# Shaping a minibinder to a DUF2141 domain

The target is a DUF2141 domain-containing protein from *Novosphingobium* sp. PC22D. Its binding site spans several strands and their neighbouring loops, and the binder is a 70-residue helical miniprotein. All structures and binding outcomes described here are computational predictions, not measurements.

Target sequence: MNKYLAAPAAAIVALGLATSAPAAAQYRQEIRNDMSKCTRGSSSAVMVTVDGIKNSIGPVRVQAYNATSGEWLKKGKWLKRIEVPAKAGTMTFCLPVPGPGNYAIAVRHDANDNGDTDITIDGGGMSNNPSITIFNLGKPSYTKTAFPVGDGVKSIRIQMKYM

Starting binder: QLSEEEREILEEFAEAAFMFYLRGFDGEDEEAARSELREYFRELLSENSDKLSEDLKEFLQKEFANDDSQ

Backbone model:
């Protein structure tokens, strides 16, 4: 049984920390598809046209990576991602990038939108439309998918593929 | 040297792996997703068992259908 009444505890100190955030992480930035960032005069960006989208079920996801062996298709190493409802046929996306450099794009269509992991239904594509062969076992190296981006907008086309 | 039929089956394996890598594992349980992929490959091997040499089946099982215990 404590006989002491409340002693004033230590001061409330939530303040006084510098709120300067570290430089923002450049990975895993989910963005909206804002085509106004892919116009003449825009800073470095990729305008991606995706052809051959099979149907309007589920989302299409477009991810931009630095084109390096350590980042291409690595978990958590994508720079920016757009995910929007699919529209059959052709869709266009704008992915701002940090600046001039070499990048690679991966596209996925979750064509059944039921949270199912049935890979026989999904669609996919990559920048430069590399061949999928028994020699690369379904994973083209970044050297096949890489393309340069300068100080403005780079336009590319990707063909969606289904099994 | 691969038969045309064996080549087509190997291309199906490569296409499935391609789709797997494009899924990205952000927000998913990576082990569960990898386990599901291995089950898919085991079924694909079983469905095509009569069309593949024993050496090729062993190769595909090691590359796609087994846990790498090494």
């Amino acid at each position: 049984m404590n006989k002491y009444l409340a002693a004033p505890a230590a001061a409330i100190v939530a303040l006084g920390l510098a709120t300067s955030a570290p430089a923002a992480a450049q990975y895993r930035q989910e963005i909206r598809n804002d085509m106004s960032k892919c116009t003449r005069g825009s800073s470095s960006a990729v305008m991606v046209t995706v052809d051959g989208i099979k149907n309007s079920i589920g989302p299409v996801r477009v991810q931009a990576y630095n084109a390096t062996s350590g980042e291409w298709l690595k978990k958590g190493k994508w720079l920016k991602r757009i995910e929007v409802p699919a529209k059959a046929g052709t869709m266009t996306f704008c992915l701002p990038v940090p600046g001039p450099g070499n990048y690679a794009i991966a596209v996925r269509h979750d064509a059944n939108d039921n949270g199912d992991t049935d890979i026989t239904i999904d669609g996919g594509g990559m920048s430069n439309n590399p061949s999928i062969t028994i020699f690369n076992l379904g994973k083209p190296s970044y050297t096949k998918t890489a393309f340069p981006v300068g100080d403005g907008v780079k336009s590319i086309r990707i063909q969606m593929k289904y099994m | 040297q691969l038969s045309e039929e064996e080549r087509e089956i190997l291309e199906e394996f490569a296409e499935a792996a391609f789709m797997f890598y494009l899924r990205g594992f952000d927000g998913e349980d990576e082990e569960a997703a990898r386990s599901e992929l291995r089950e898919y490959f085991r079924e694909l091997l079983s469905e095509n068992s009569d069309k593949l040499s024993e050496d090729l089946k062993e190769f595909l099982q090691k590359e796609f259908a087994n846990d790498d215990s090494q």

Each round modifies the best design so far, called the parent. Substitutions are always in the binder, and the residues they contact belong to the target.

## The first helix and the rim of the site

Round 1 combines A17V and E30D. Binder A17 grazes target L137 and G138, while E30 forms a salt bridge with K75. The variant is predicted to bind about as well as the parent, which is retained. Its placement is too uncertain to interpret.

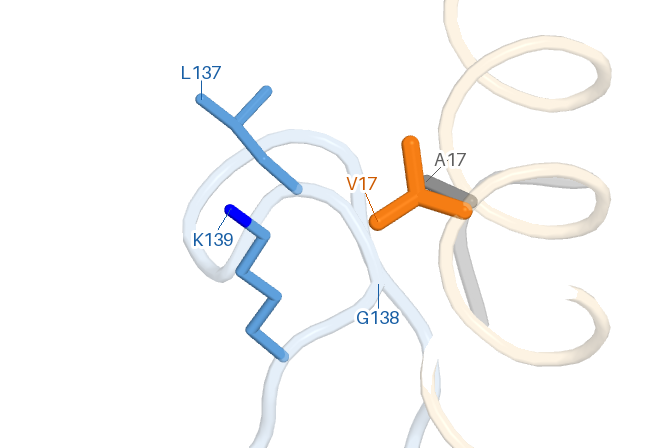
A17V near target L137, G138 and K139, with the old side chain gray, the new one orange and target residues blue. Here and below, any dashes link polar atoms that lie close in one sampled model; some don't hold up in repeat predictions, and the text doesn't count them.

Round 2 introduces L10I and D26G. Binder L10 rests against target I134, and D26 hydrogen-bonds to W78. Together they make for an essentially unchanged binder in the prediction, so neither is kept. Again, no reliable structure emerges.

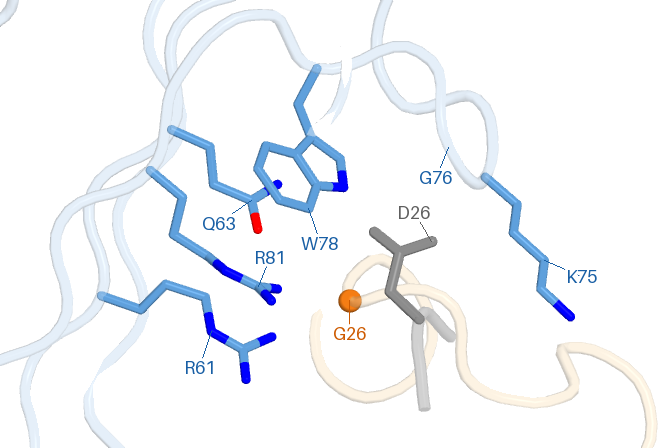
D26G laid onto the earlier pose, with target R61, Q63, K75, G76, W78 and R81.

Round 3 pairs L10F, at the I134 contact, with E15D, where the glutamate brushes target I132 and M163. Predicted recognition roughly equals that of the parent, which stands. Binder F10 still meets I134, and D15 touches M163 and forms a salt bridge with K161, without evident benefit.

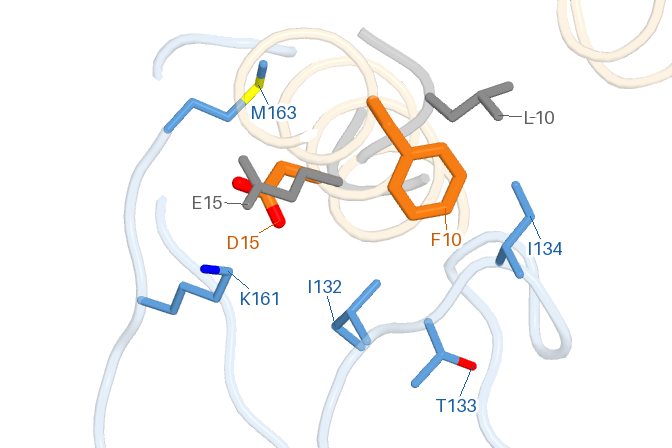
E15D and L10F with target I132, T133, I134, K161 and M163.

Round 4 tests R23V and Y40F. Binder R23 contacts target T117 and R61 and lies close to the like-charged R108, while Y40 leans on I119. Modelled binding stays about where it was, and the parent remains. V23 touches T117 and D122 and hydrogen-bonds through the backbone to R108; F40 keeps I119. Relief of repulsion may be offset by losing the arginine's reach.

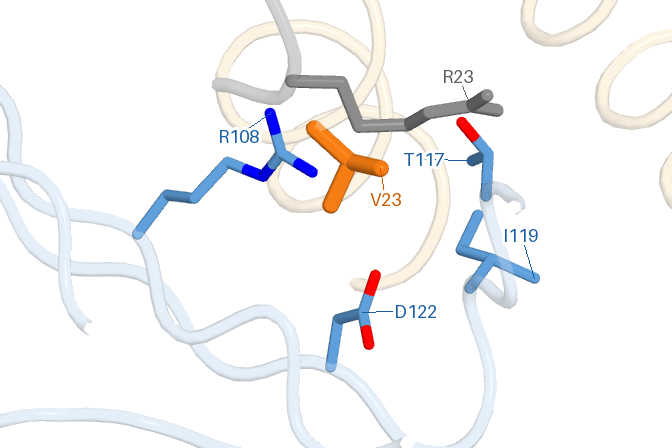
R23V with target R108, T117, I119 and D122.

## The glycine-rich strand and its surroundings

Round 5 applies M19F and Y21H. Binder M19 covers target G123, G124, Y162 and M163, and Y21 lies against K139. Binding is predicted to strengthen, and the variant becomes the parent. F19 extends its coverage to D122 and K161, while H21 stays on K139. Glycines leave backbone exposed, which plausibly suits a flat ring, although either substitution could be responsible.

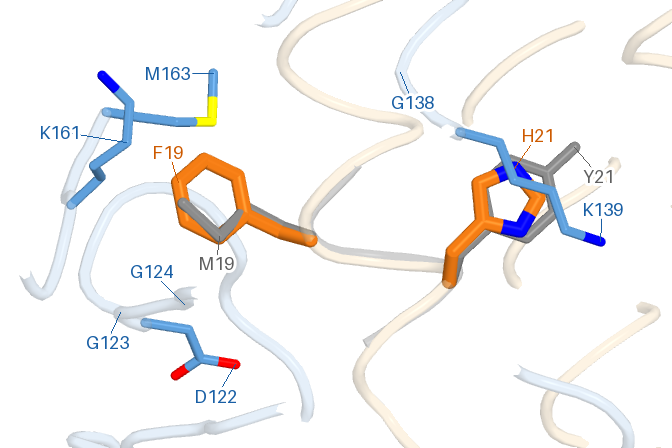
M19F and Y21H with target D122, G123, G124, G138, K139, K161 and M163.

Round 6 makes E28D and A32E, at positions without stable target contacts. The pair leaves predicted affinity much the same and is dropped. Binder E32 approaches the like-charged target D116, while L37 gains contact with I119; the effects may cancel.

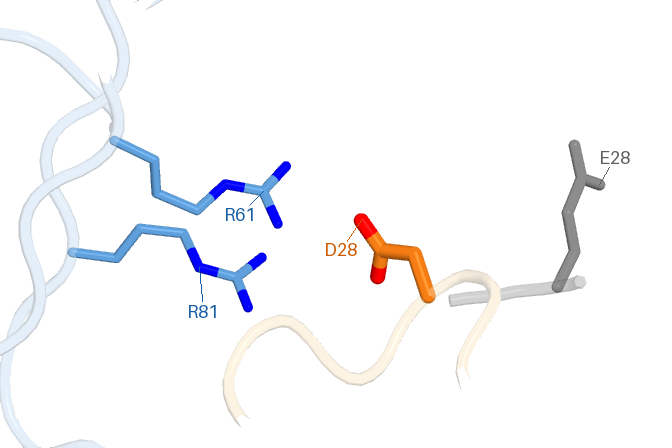
E28D with target R61 and R81, the old binder laid onto the new pose.

Round 7 brings F18M and F25A. Binder F18 spans target G124 to M126, I132 and G138, whereas F25 has no lasting contact in this parent. The variant is predicted to bind better and is carried forward. M18 keeps these partners except G125, A25 meets L73, and binder A14 shifts from L137 to I132 and T133. Shedding bulk may let the helix settle differently.

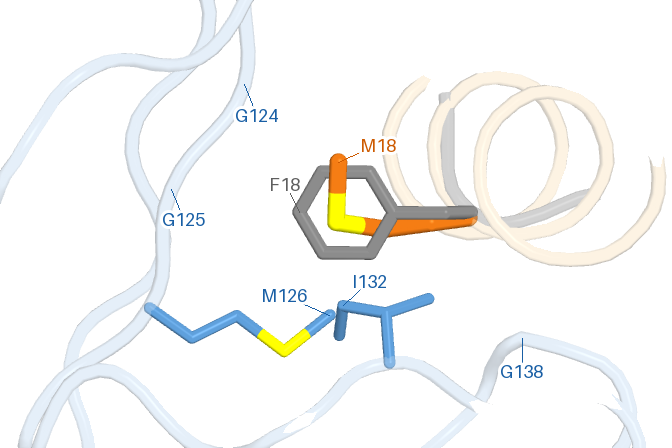
F18M with target G124, G125, M126, I132 and G138.

## The loops and the basic patch

Round 8 combines E36I and D67R. Binder E36 skims target T117, and D67 makes no regular contact. The prediction is a worse binder, so both are discarded. Neither new side chain engages the target, and binder E12 loses M163 while contacts form elsewhere. These shifts do not clearly explain the decline.

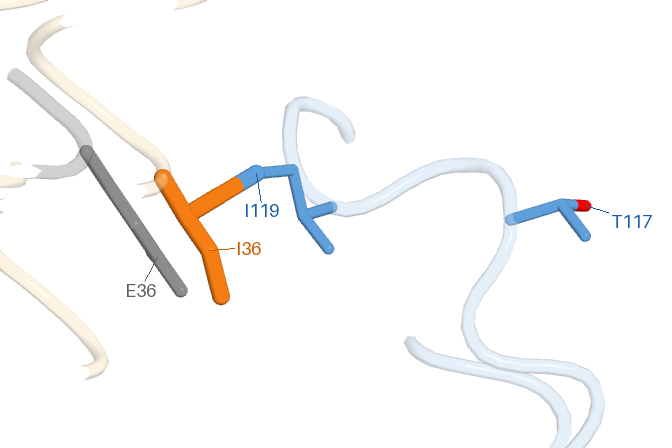
E36I with target T117 and I119.

Round 9 introduces G24M and A25K. Binder G24 just reaches target K75, and A25 sits against L73. Predicted recognition is poorer than in the parent, which is kept. M24 makes a backbone hydrogen bond to R61, but K25 gives up L73 and binder D26 loses its backbone bond to R81. Added bulk and a positive charge beside R61 and K75 probably fit badly.

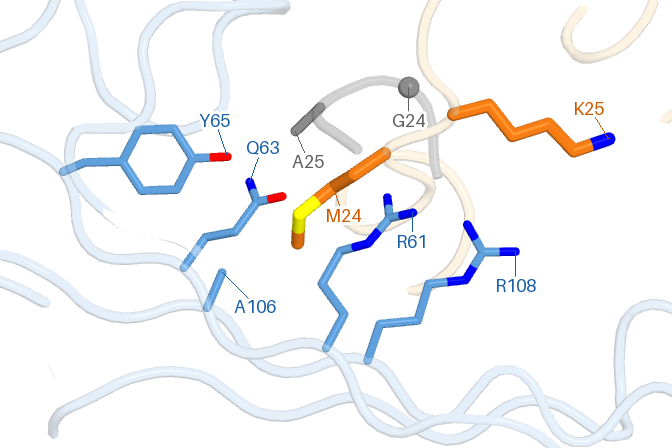
A25K and G24M with target R61, Q63, Y65, A106 and R108, the old binder laid onto the new pose.

Round 10 tests F13Y and H21R. Binder F13 lightly touches target I134; H21 hydrogen-bonds to the L137 backbone and contacts G138 and K139. Computed binding gets worse, and the pair is set aside. Y13 reaches L137, and R21 preserves the hydrogen bond but loses G138. Arginine may sit uneasily beside K139, though the tyrosine could also contribute.

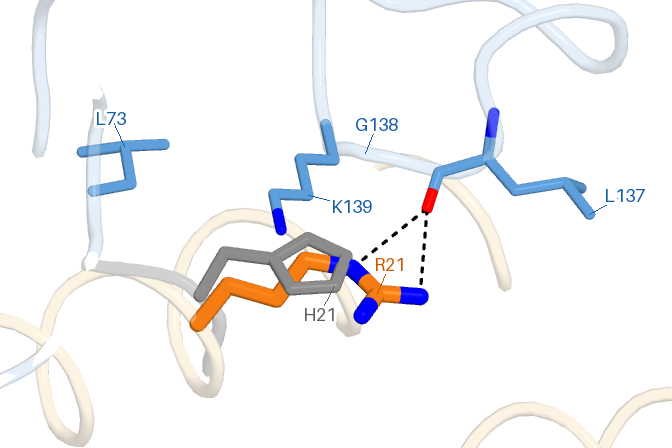
H21R with target L73, L137, G138 and K139.

Round 11 applies D26N and F59Y. Binder D26 forms salt bridges with target R61, R81 and R108, while F59 grazes I134 and L137. Binding is expected to weaken greatly, leaving the parent in place. N26 touches R61 and hydrogen-bonds to Q63, and Y59 rests on L137. The likeliest cause is that a neutral amide cannot balance the arginine cluster. D26G was tolerated earlier, but in a parent where D26 lacked these bridges.

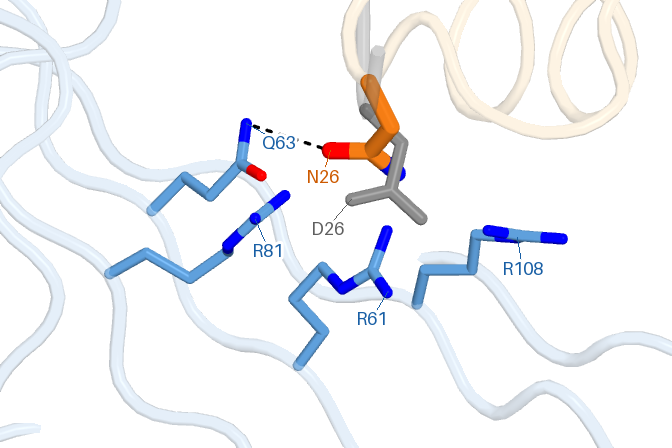
D26N with target R61, Q63, R81 and R108.

## The hydrophobic patches and the C terminus

Round 12 pairs L10A, at the contact with target I134, with E36I, beside T117. The pair raises predicted affinity and gives a new parent. A10 retains I134 and I36 now settles against T117, while binder E15 and R23 gain salt bridges to K161 and D122. A smaller residue at 10 may ease seating. Since E36I also appeared in the weaker round 8 variant, its value remains uncertain.

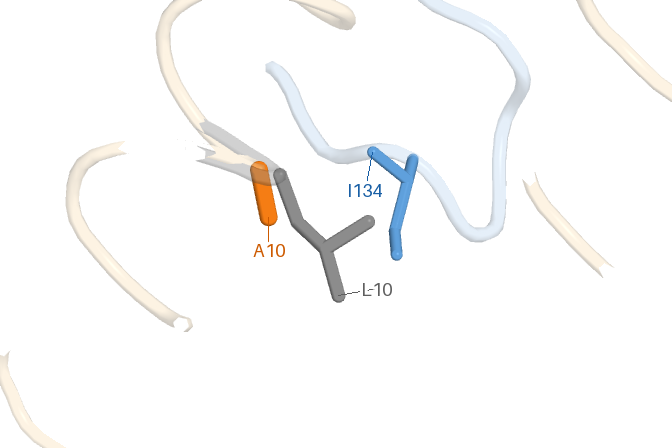
L10A with target I134.

Round 13 makes M18L and E28R. Binder M18 contacts target G124, M126, I132 and G138; E28 now forms a salt bridge with R108, near D110. The variant is predicted to bind far worse and is discarded. L18 loses both glycines, and R28 faces the like-charged R61 and R108. Repulsion and poorer packing by the branched leucine are both plausible causes.

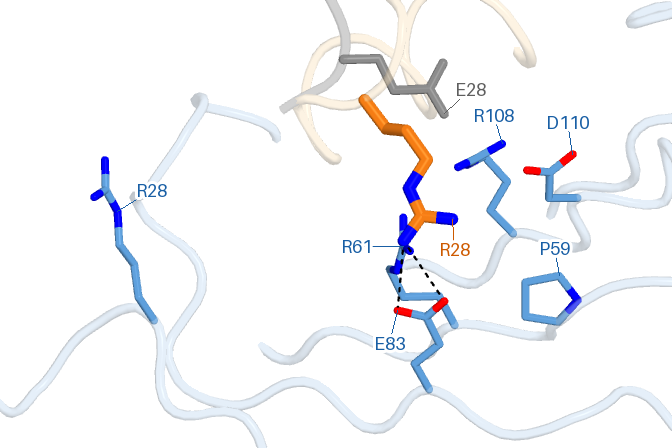
E28R with target R28, P59, R61, E83, R108 and D110.

Round 14 combines A14Q and E15Y. Binder A14 nestles against target I132, T133 and I134, and E15 pairs with K161. The prediction is a much worse binder, so the parent stays. Q14 keeps the same neighbours, Y15 touches K161 without a salt bridge, and binder E12 and L22 lose M163 and G124. The larger side chains may push the helix outward.

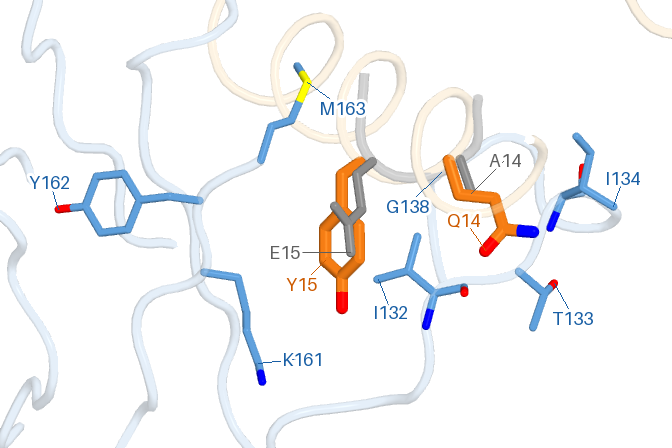
A14Q and E15Y with target I132, T133, I134, G138, K161, Y162 and M163.

Round 15 introduces E15L, at the K161 salt bridge, and F19S, replacing the ring across target D122 to G124 and K161 to M163. Predicted recognition improves, and both are kept. L15 lies against I132, K161 and M163, whereas S19 only brushes I119 and D122. Leucine's nonpolar packing probably outweighs the lost contacts, suggesting that the salt bridge is dispensable.

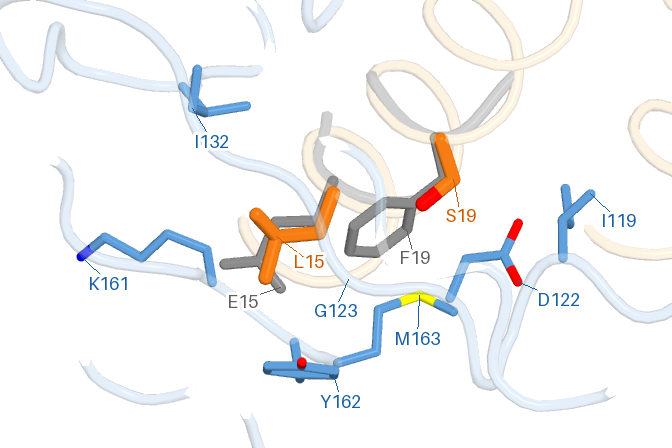
F19S and E15L with target I119, D122, G123, I132, K161, Y162 and M163.

Round 16 tests S19F and L37A. Binder S19 has only its light contacts, and L37 rests on target I119. Modelled binding gets better, and the variant is adopted. F19 covers I119, D122 to G124, Y162 and M163. A37 leaves the target, while binder F20 takes up I119. The restored ring probably helps, and the alanine may make room for it.

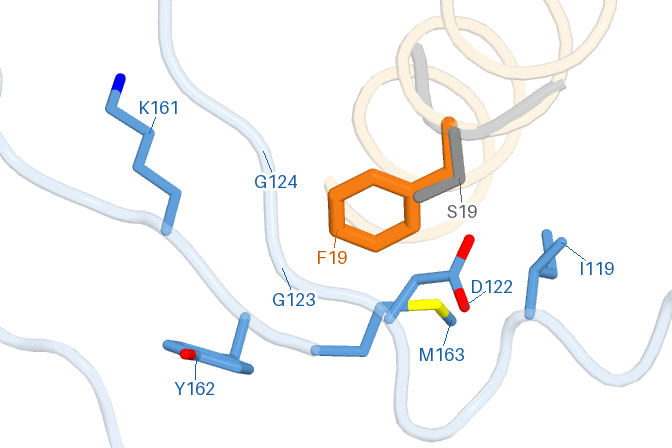
S19F with target I119, D122, G123, G124, K161, Y162 and M163.

## The interface as a whole

The round 16 design is the best overall, with a confidently modelled interface and far stronger predicted binding than the start. It carries L10A, E15L, F18M, M19F, Y21H, F25A, E36I and L37A.

Final binder: QLSEEEREIAEEFALAAMFFHLRGADGEDEEAARSIAREYFRELLSENSDKLSEDLKEFLQKEFANDDSQ

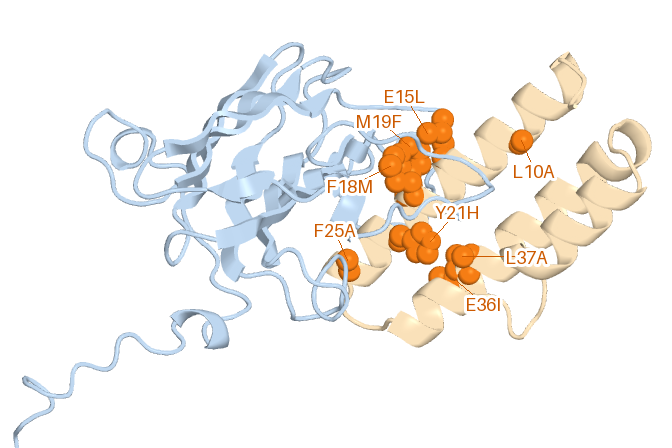
The final complex, with the target pale blue, the binder pale orange and side chains that differ from the start as orange spheres.

Because substitutions came in pairs, individual preferences remain inferences. The predictions favor a first helix with small residues at binder positions 10, 14 and 25, facing target I134, I132 and L73. They favor leucine at 15 between I132 and M163, flexible methionine at 18 and phenylalanine at 19 over the glycine-rich strand, and histidine at 21 beside the L137 backbone. Binder F20, I36 and Y40 cover target T117 and I119, while F59, L60 and F64 enclose I134.

Among charged residues, the predictions favor aspartate at binder position 26 against target R61, R81 and R108, with binder R23 reaching D110 and D122. They disfavor neutralizing D26, placing positive charge at 21, 25 or 28, and crowding the target with larger side chains at 14 or 24.